# Fitting a minibinder to a halobacterial NUDIX protein

The binder covers a mixed surface on a NUDIX domain-containing protein from Halobacteria: a helix bearing phenylalanine and methionine, strands carrying basic side chains, and loops rich in acidic ones. All structures and binding outcomes here are computed, and nothing has been measured.

Target sequence: MTIEERTREEVDRRLARLKEEFGQFPVVEETAENDPEFFESGVEMVEEGWIGDAGAFVTDDDDRALLIRHESEPEKWGTPGGGHEPGERMAETARREVREETGVDVELTGVFRARRKTAVHADDPDRRFQMLTVWFDGDTREAEIDVGDDEIAEARWFAEPPDRVHDFLEARIVTWAERR

Starting binder, 93 residues: MEPKFYRFELEVYDDDGKSSKEIVVYIYQDGDGVKAKLEVDGKPSKVYNVPTSSKNPFFIVIKLLMKLGFNPPYVKVSSVDPSNDDDFLDLFR

Predicted structure:
């Protein structure tokens, strides 16, 4: 079985499990070319068991939103999240990354967006693999922030939308803000 | 001998390919682990420890970019410059 077939089946299986657990959610499909050595590095990650990344839009009992900004892009706020580790379900990735980046323990309540991304070798269009990103919704009763990761410039609870967010989060911020 | 340092010049595009950032990544393998530093549109970062056993510098760059919130982005390589010049140590202070 090719790596494309294996990763497609793995992404399909993970999406089906999420839909059974959390209900229906939008799935966007995207394709990107990578230069050959980055493509081959992605293949190496897949062979070790990596399949993508996950994060969560987390609210507390006061309906504040937990957002972070990275040292590398301090002008934009986003959700906590990061790379899948071999052996994890996507929900486990999201909970781990939220805890690592913010110190907060999240209870996941839904999925607001997923992305199936196909990587294509820039010199050989028949060489491909798929990846999955999952953005969860979640809540917490434990609002104390404790940033332990040095790549995180700040984690903060927002009662109102911040000035700028990453593009993937814009619609979710609007929905959250309208519900208040 | 395997290089101690790498300098990558990268163009990192968003998912629709309409905009990009210029990212320079510096990698140092110090025997116990991997350290990396980057410049995003010319602005330097702090030094990061990259938790990987891989010696493949392209793999290290992908892990670093993902850790920093760049979901597996579309990446074009402008240059890759391996080095054993210890003057590069100044970047990691």
């Amino acid at each position: 079985m090719t790596i494309e077939e294996r990763t497609r089946e793995e992404v399909d299986r993970r999406l089906a499990r999420l839909k059974e657990e959390f209900g229906q959610f939008p799935v966007v499909e995207e394709t990107a070319e990578n230069d050959p050595e980055f493509f081959e590095s992605g293949v190496e990650m897949v062979e070790e068991g990596w399949i993508g990344d996950a994060g969560a839009f987390v609210t507390d009992d006061d309906d504040r939103a937990l957002l972070i900004r990275h040292e590398s892009e301090p002008e934009k706020w986003g959700t906590p999240g990061g790379g899948h580790e071999p052996g994890e379900r996507m929900a486990e990735t999201a909970r781990r990354e939220v805890r690592e980046e913010t110190g907060v323990d999240v209870e996941l309540t839904g999925v607001f967006r997923a992305r199936r991304k196909t990587a294509v070798h820039a010199d050989d269009p028949d060489r491909r693999f798929q990846m999955l990103t999952v953005w969860f919704d979640g809540d917490t009763r434990e609002a104390e922030i404790d940033v332990g990761d040095d790549e995180i410039a700040e984690a903060r609870w927002f009662a109102e939308p911040p000035d700028r967010v990453h593009d993937f989060l814009e619609a979710r911020i609007v929905t959250w803000a309208e519900r208040r | 001998m395997e290089p101690k340092f790498y300098r990558f010049e990268l163009e990192v595009y968003d998912d629709d390919g309409k905009s990009s950032k210029e990212i320079v990544v510096y990698i140092y393998q110090d025997g116990d682990g991997v350290k990396a530093k980057l410049e995003v549109d010319g602005k330097p970062s702090k030094v990061y420890n990259v938790p990987t056993s891989s010696k493949n510098p392209f793999f290290i760059v992908i892990k670093l970019l993902m850790k920093l919130g760049f979901n597996p982005p579309y990446v074009k390589v402008s240059s890759v410059d391996p080095s054993n010049d210890d003057d590069f140590l100044d970047l990691f202070r």

Each trial makes substitutions in the template, the best binder so far.

## Trial 1

Tyrosine in place of Leu38, methionine in place of Val40 and lysine in place of Pro72 are expected to lower affinity sharply. Of the original residues, only Pro72 makes real contact, against target Met131. The variant cannot be placed on the target with confidence, so the cause remains open.

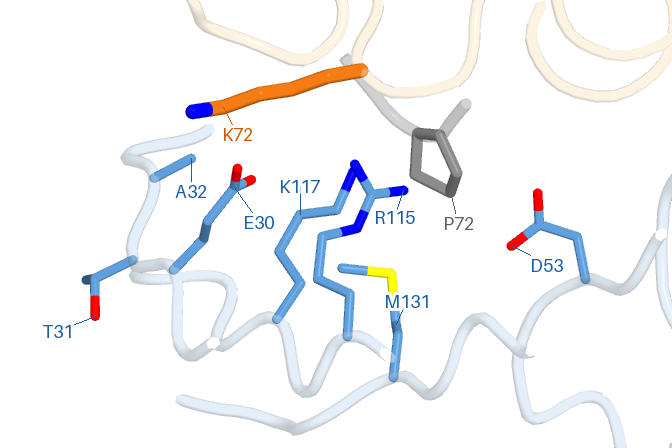
Lysine in place of binder Pro72 near target Met131 and Lys117, with old side chain gray, new orange and target residues blue. Each close-up shows one of several predicted models, with close polar atoms joined by dashes; the discussion ignores those that don't recur across predictions.

## Trial 2

With arginine in place of Lys21 and leucine in place of Phe70, predicted binding is worse. Arg21 keeps the salt bridge to target Glu73 and adds target Glu75, but Leu70 only grazes target Ser72 and Glu73, where the ring lay snugly. Binder Lys46 also loses its bridge to target Glu71. The lost contacts may outweigh the new pairing.

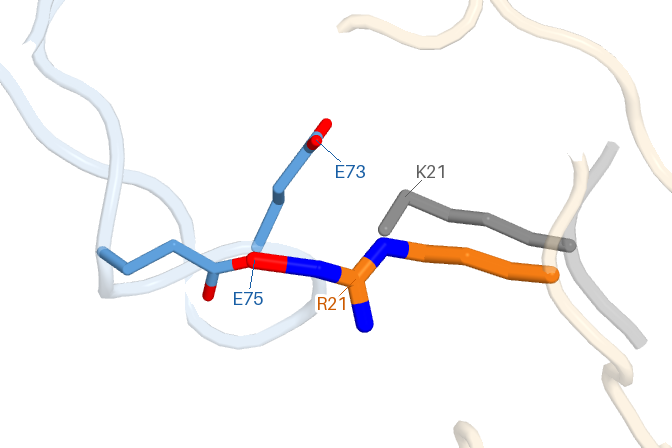
Arginine in place of binder Lys21, with target Glu73 and Glu75.

## Trial 3

The modelled effect of threonine in place of Val40, lysine in place of Tyr48 and tyrosine in place of Lys67 is detrimental. Lys48 pairs with target Asp150 but gives up the ring's packing, while Tyr67 touches target Glu151 without the former salt bridge. Binder Lys46 loses its polar contacts too, suggesting a looser hold on these acidic loops.

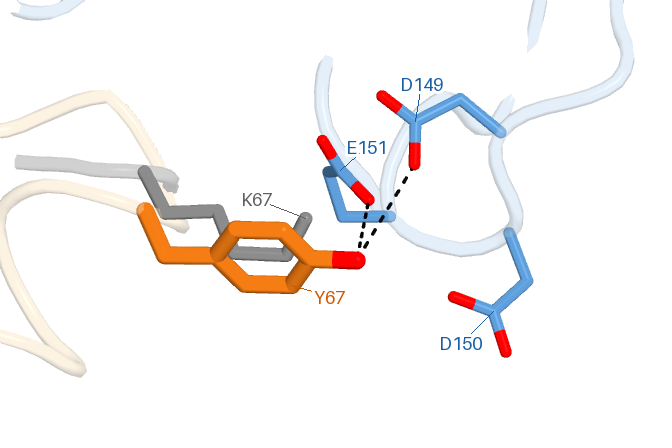
Tyrosine in place of binder Lys67, with target Asp150 and Glu151.

## Trial 4

Methionine in place of Phe58, leucine in place of Phe59 and leucine in place of Lys76 are predicted to impair binding severely. Both phenylalanines lie along the target helix in the template, Phe58 against target Glu37 and Phe38. No reliable complex emerges, so no single substitution can be blamed.

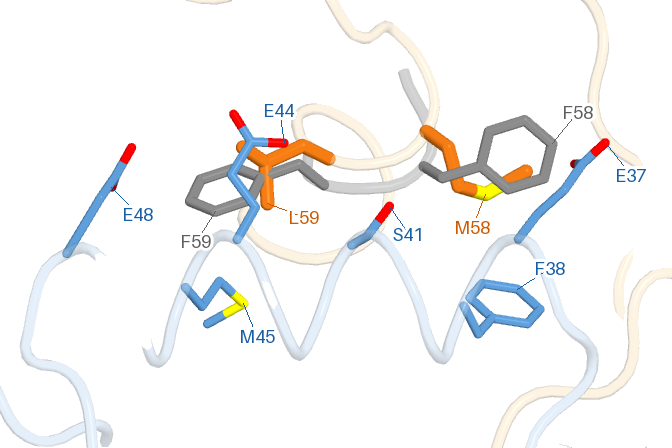
Methionine and leucine in place of binder Phe58 and Phe59, with target Phe38 and Met45.

## Trial 5

Leucine in place of Phe59 and isoleucine in place of Val77 greatly strengthen predicted binding. Leu59 stays against target Ser41 and Met45 but leaves target Glu44. On its strand, the larger Ile77 adds packing against target Asp35 to that on target Phe38. Either could improve the fit, and leucine alone seems unlikely to explain trial 4. Both enter the template.

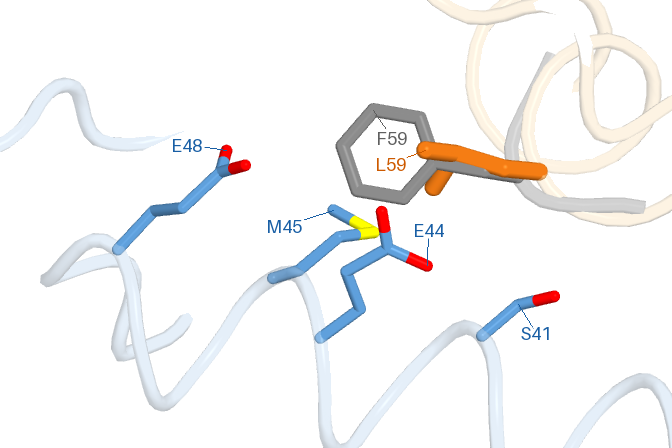
Leucine in place of binder Phe59, with target Ser41, Glu44 and Met45.

## Trial 6

For glutamate in place of Asp15, arginine in place of Lys43 and threonine in place of Lys55, the model expects binding to hold. The longer Glu15 bridges target Arg113 as well as Arg115, though it nears the like-charged target Glu30. Arg43 gains hydrogen bonds to the target backbone at Glu71 and Ser72, while binder Asn56 loses its bond to target Ser41. These changes may cancel, and the template stays.

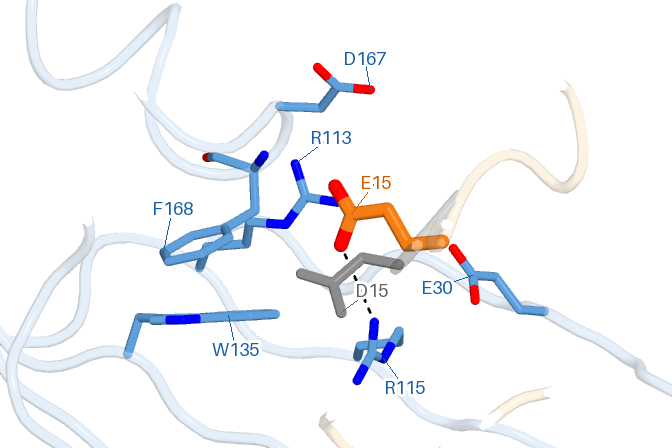
Glutamate in place of binder Asp15, with target Glu30, Arg113 and Arg115.

## Trial 7

Glycine in place of Asp16, aspartate in place of Asn71 and isoleucine in place of Pro73 are expected to raise affinity. Gly16 removes a negative charge near target Asp167, and Asp71 forms salt bridges with target Arg115 and Lys117. Where proline had no steady contact, Ile73 nestles against target Ala32, Lys117, Ala119 and Met131 and hydrogen-bonds through its backbone to target Asn34. Each plausibly helps, and all are carried forward.

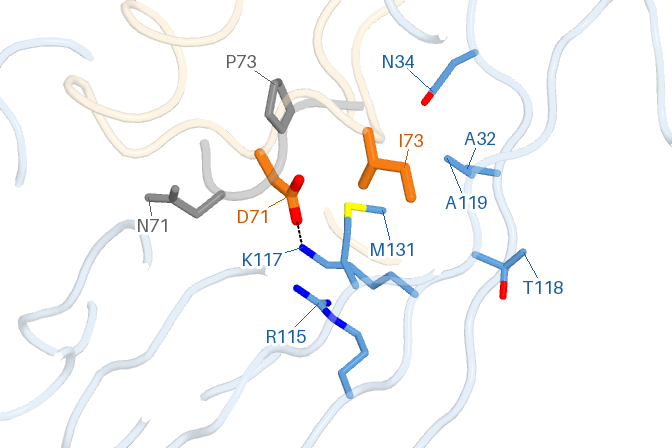
Aspartate and isoleucine in place of binder Asn71 and Pro73, with target Arg115, Lys117 and Met131.

## Trial 8

With aspartate in place of Lys18, arginine in place of Asn56 and histidine in place of Tyr74, predicted binding is far worse. Arg56 trades a hydrogen bond to target Ser41 for a bridge to target Glu44, and binder Leu59 also lets go of its bond to that serine. His74 bonds to target Lys117 instead of Glu30. Losing these anchors may matter, but hardly explains so large a drop.

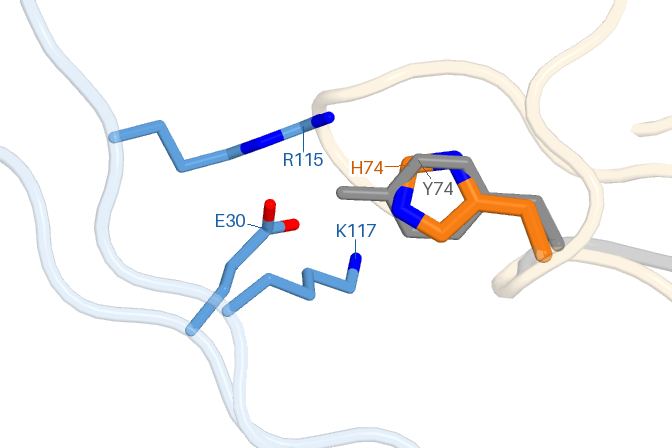
Histidine in place of binder Tyr74, with target Glu30 and Lys117.

## Trial 9

The computed effect of glutamate in place of Asp14 and alanine in place of Leu91 is neutral. Glu14 reaches target Lys76 but also approaches target Glu73, so attraction may offset repulsion. Position 91 has no steady contact either way. Neither substitution is kept.

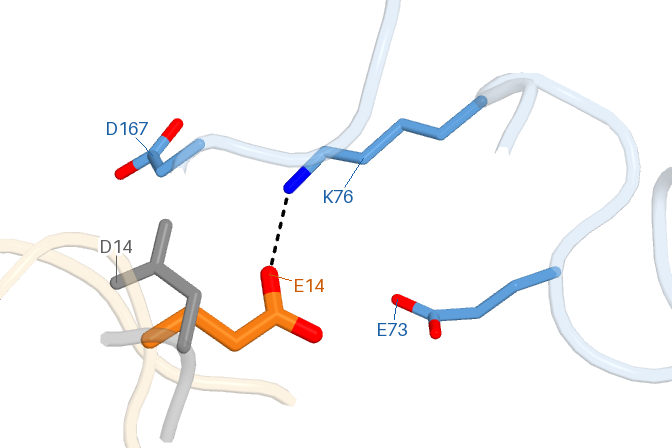
Glutamate in place of binder Asp14, with target Glu73 and Lys76.

## Trial 10

Glutamate in place of Asp15 and histidine in place of Met66 are predicted to impair binding. Glu15 again bridges target Arg113 and Arg115. On the binder's first helix, His66 keeps target Trp50 and bonds to target Asp53, but loses target Met45. Since Glu15 appears tolerated in trial 6, a polar ring on this hydrophobic patch is the likelier cost.

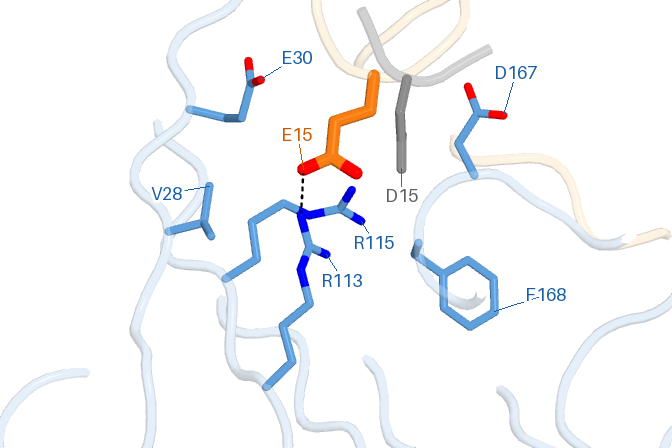
Glutamate in place of binder Asp15, with target Arg113 and Arg115.

## Trial 11

Serine in place of Lys21 and leucine in place of Ile73 leave predicted binding about unchanged. Leu73 covers the same target residues as isoleucine, though without the backbone bond to target Asn34. Ser21 loses the bridge to target Glu75, perhaps offset by new hydrogen bonds from binder Lys46 and Tyr48 to target Glu71. The template stands.

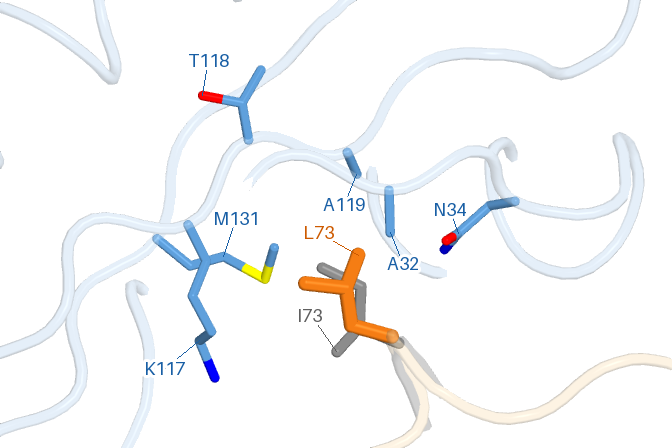
Leucine in place of binder Ile73, with target Ala32, Ala119 and Met131.

## Trial 12

For tyrosine in place of Asp15, arginine in place of Leu59 and leucine in place of Ile62, the model expects binding to fall. Tyr15 gains packing on target Trp135 and Phe168, Arg59 reaches target Glu48, and Leu62 keeps isoleucine's partners. However, position 59 no longer packs against target Ser41, nor binder Met66 against target Met45, hinting at a poorer fit between the helices.

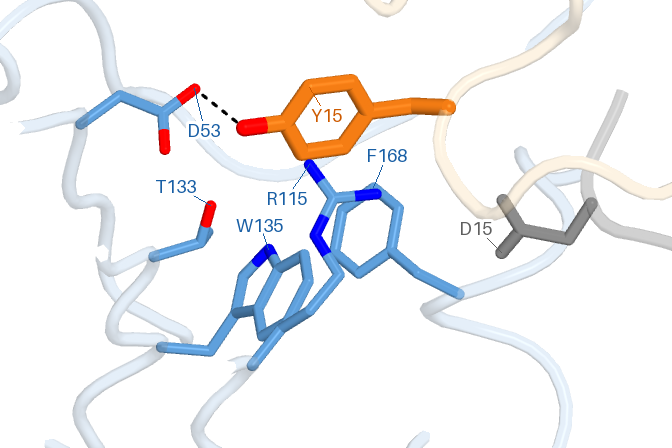
Tyrosine in place of binder Asp15 near target Trp135 and Phe168, with the old binder overlaid on the new pose.

## Trial 13

Isoleucine in place of Leu68, methionine in place of Phe70 and leucine in place of Pro72 are expected to lower affinity. Ile68 loses the backbone bond to target Ser72 and the packing on target Glu151. Met70 only brushes target Glu73, and Leu72 finds no steady partner. Together with trial 2, this suggests that the target loop prefers a broad ring at position 70.

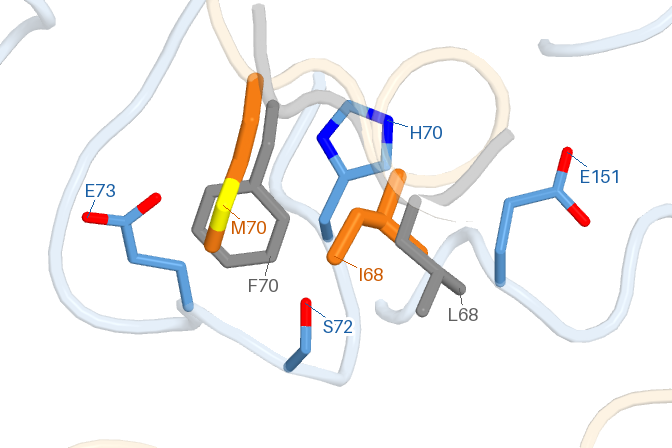
Isoleucine and methionine in place of binder Leu68 and Phe70, with target Ser72, Glu73 and Glu151.

## Trial 14

With glutamine in place of Asp15, asparagine in place of Lys46 and tryptophan in place of Tyr74, predicted binding is essentially unaffected. Gln15 sheds the charge near target Glu30 and meets target Phe168. Asn46 shifts from target Asp150 to Glu71, and Trp74 replaces a hydrogen bond to target Glu30 with packing. The exchanges seem to balance, and none is kept.

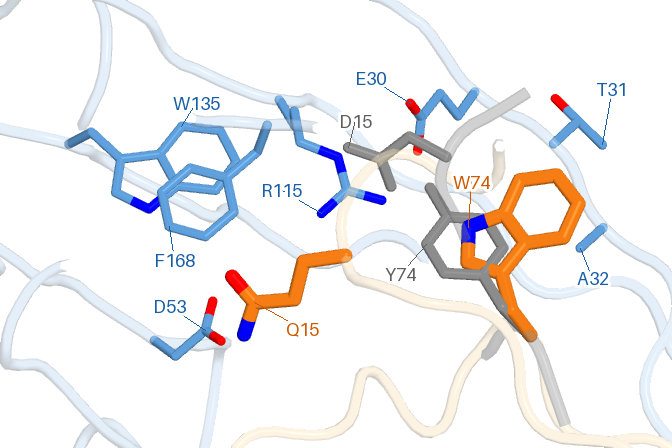
Glutamine and tryptophan in place of binder Asp15 and Tyr74 near target Glu30 and Phe168, with the old binder overlaid on the new pose.

## Trial 15

The modelled effect of glutamate in place of Asp15, arginine in place of Lys43 and alanine in place of Val75 is favorable. Glu15 and Arg43 regain the salt bridges and hydrogen bonds of trial 6. Ala75 still touches target Phe38, and binder Leu10 returns to that ring, perhaps because alanine leaves room. Since the template also differs from trial 6, alanine cannot take sole credit. All are kept.

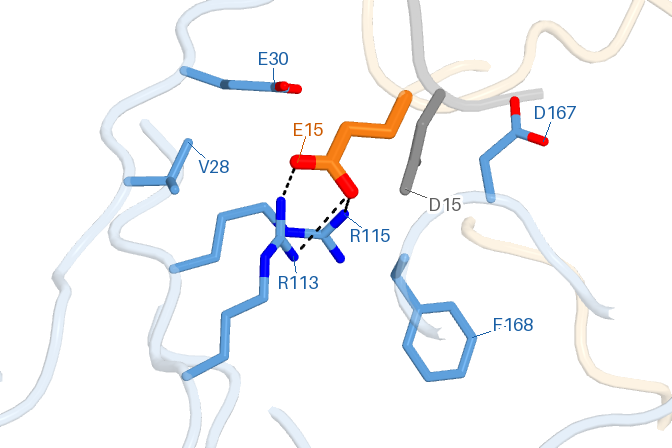
Glutamate in place of binder Asp15, with target Glu30, Arg113 and Arg115.

## What this target wants from a binder

The best design combines the substitutions of trials 5, 7 and 15. It has a confidently modelled interface and is predicted to bind far better than the start.

Final binder: MEPKFYRFELEVYDEGGKSSKEIVVYIYQDGDGVKAKLEVDGRPSKVYNVPTSSKNPFLIVIKLLMKLGFDPIYAKISSVDPSNDDDFLDLFR

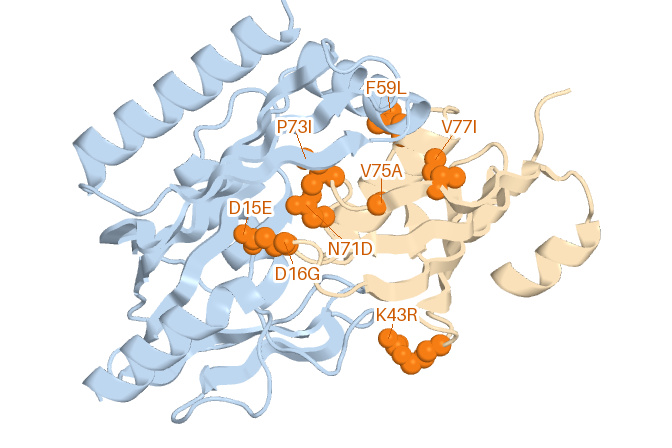
The final complex, with the target pale blue, the binder pale orange and substituted side chains as orange spheres.

The predictions favor hydrophobic cover for the target helix: binder Leu10, Phe58, Val61, Ile62, Ala75 and Ile77 around target Phe38, and binder Leu59, Ile62 and Met66 on target Met45. A branched aliphatic side chain, isoleucine or leucine, suits binder position 73 beside target Met131.

Around this core, they favor complementary charge. Acids at binder positions 15 and 71 face target Arg113, Arg115 and Lys117. Binder Arg43 and Lys67 meet the acidic loops, supported by packing from binder Tyr48, Leu68 and Phe70.

The predictions argue against polar side chains at binder positions 59 and 66, removing the ring at 58 or 70, and trading established packing for an extra salt bridge. Because substitutions always come in groups here, each preference remains an inference.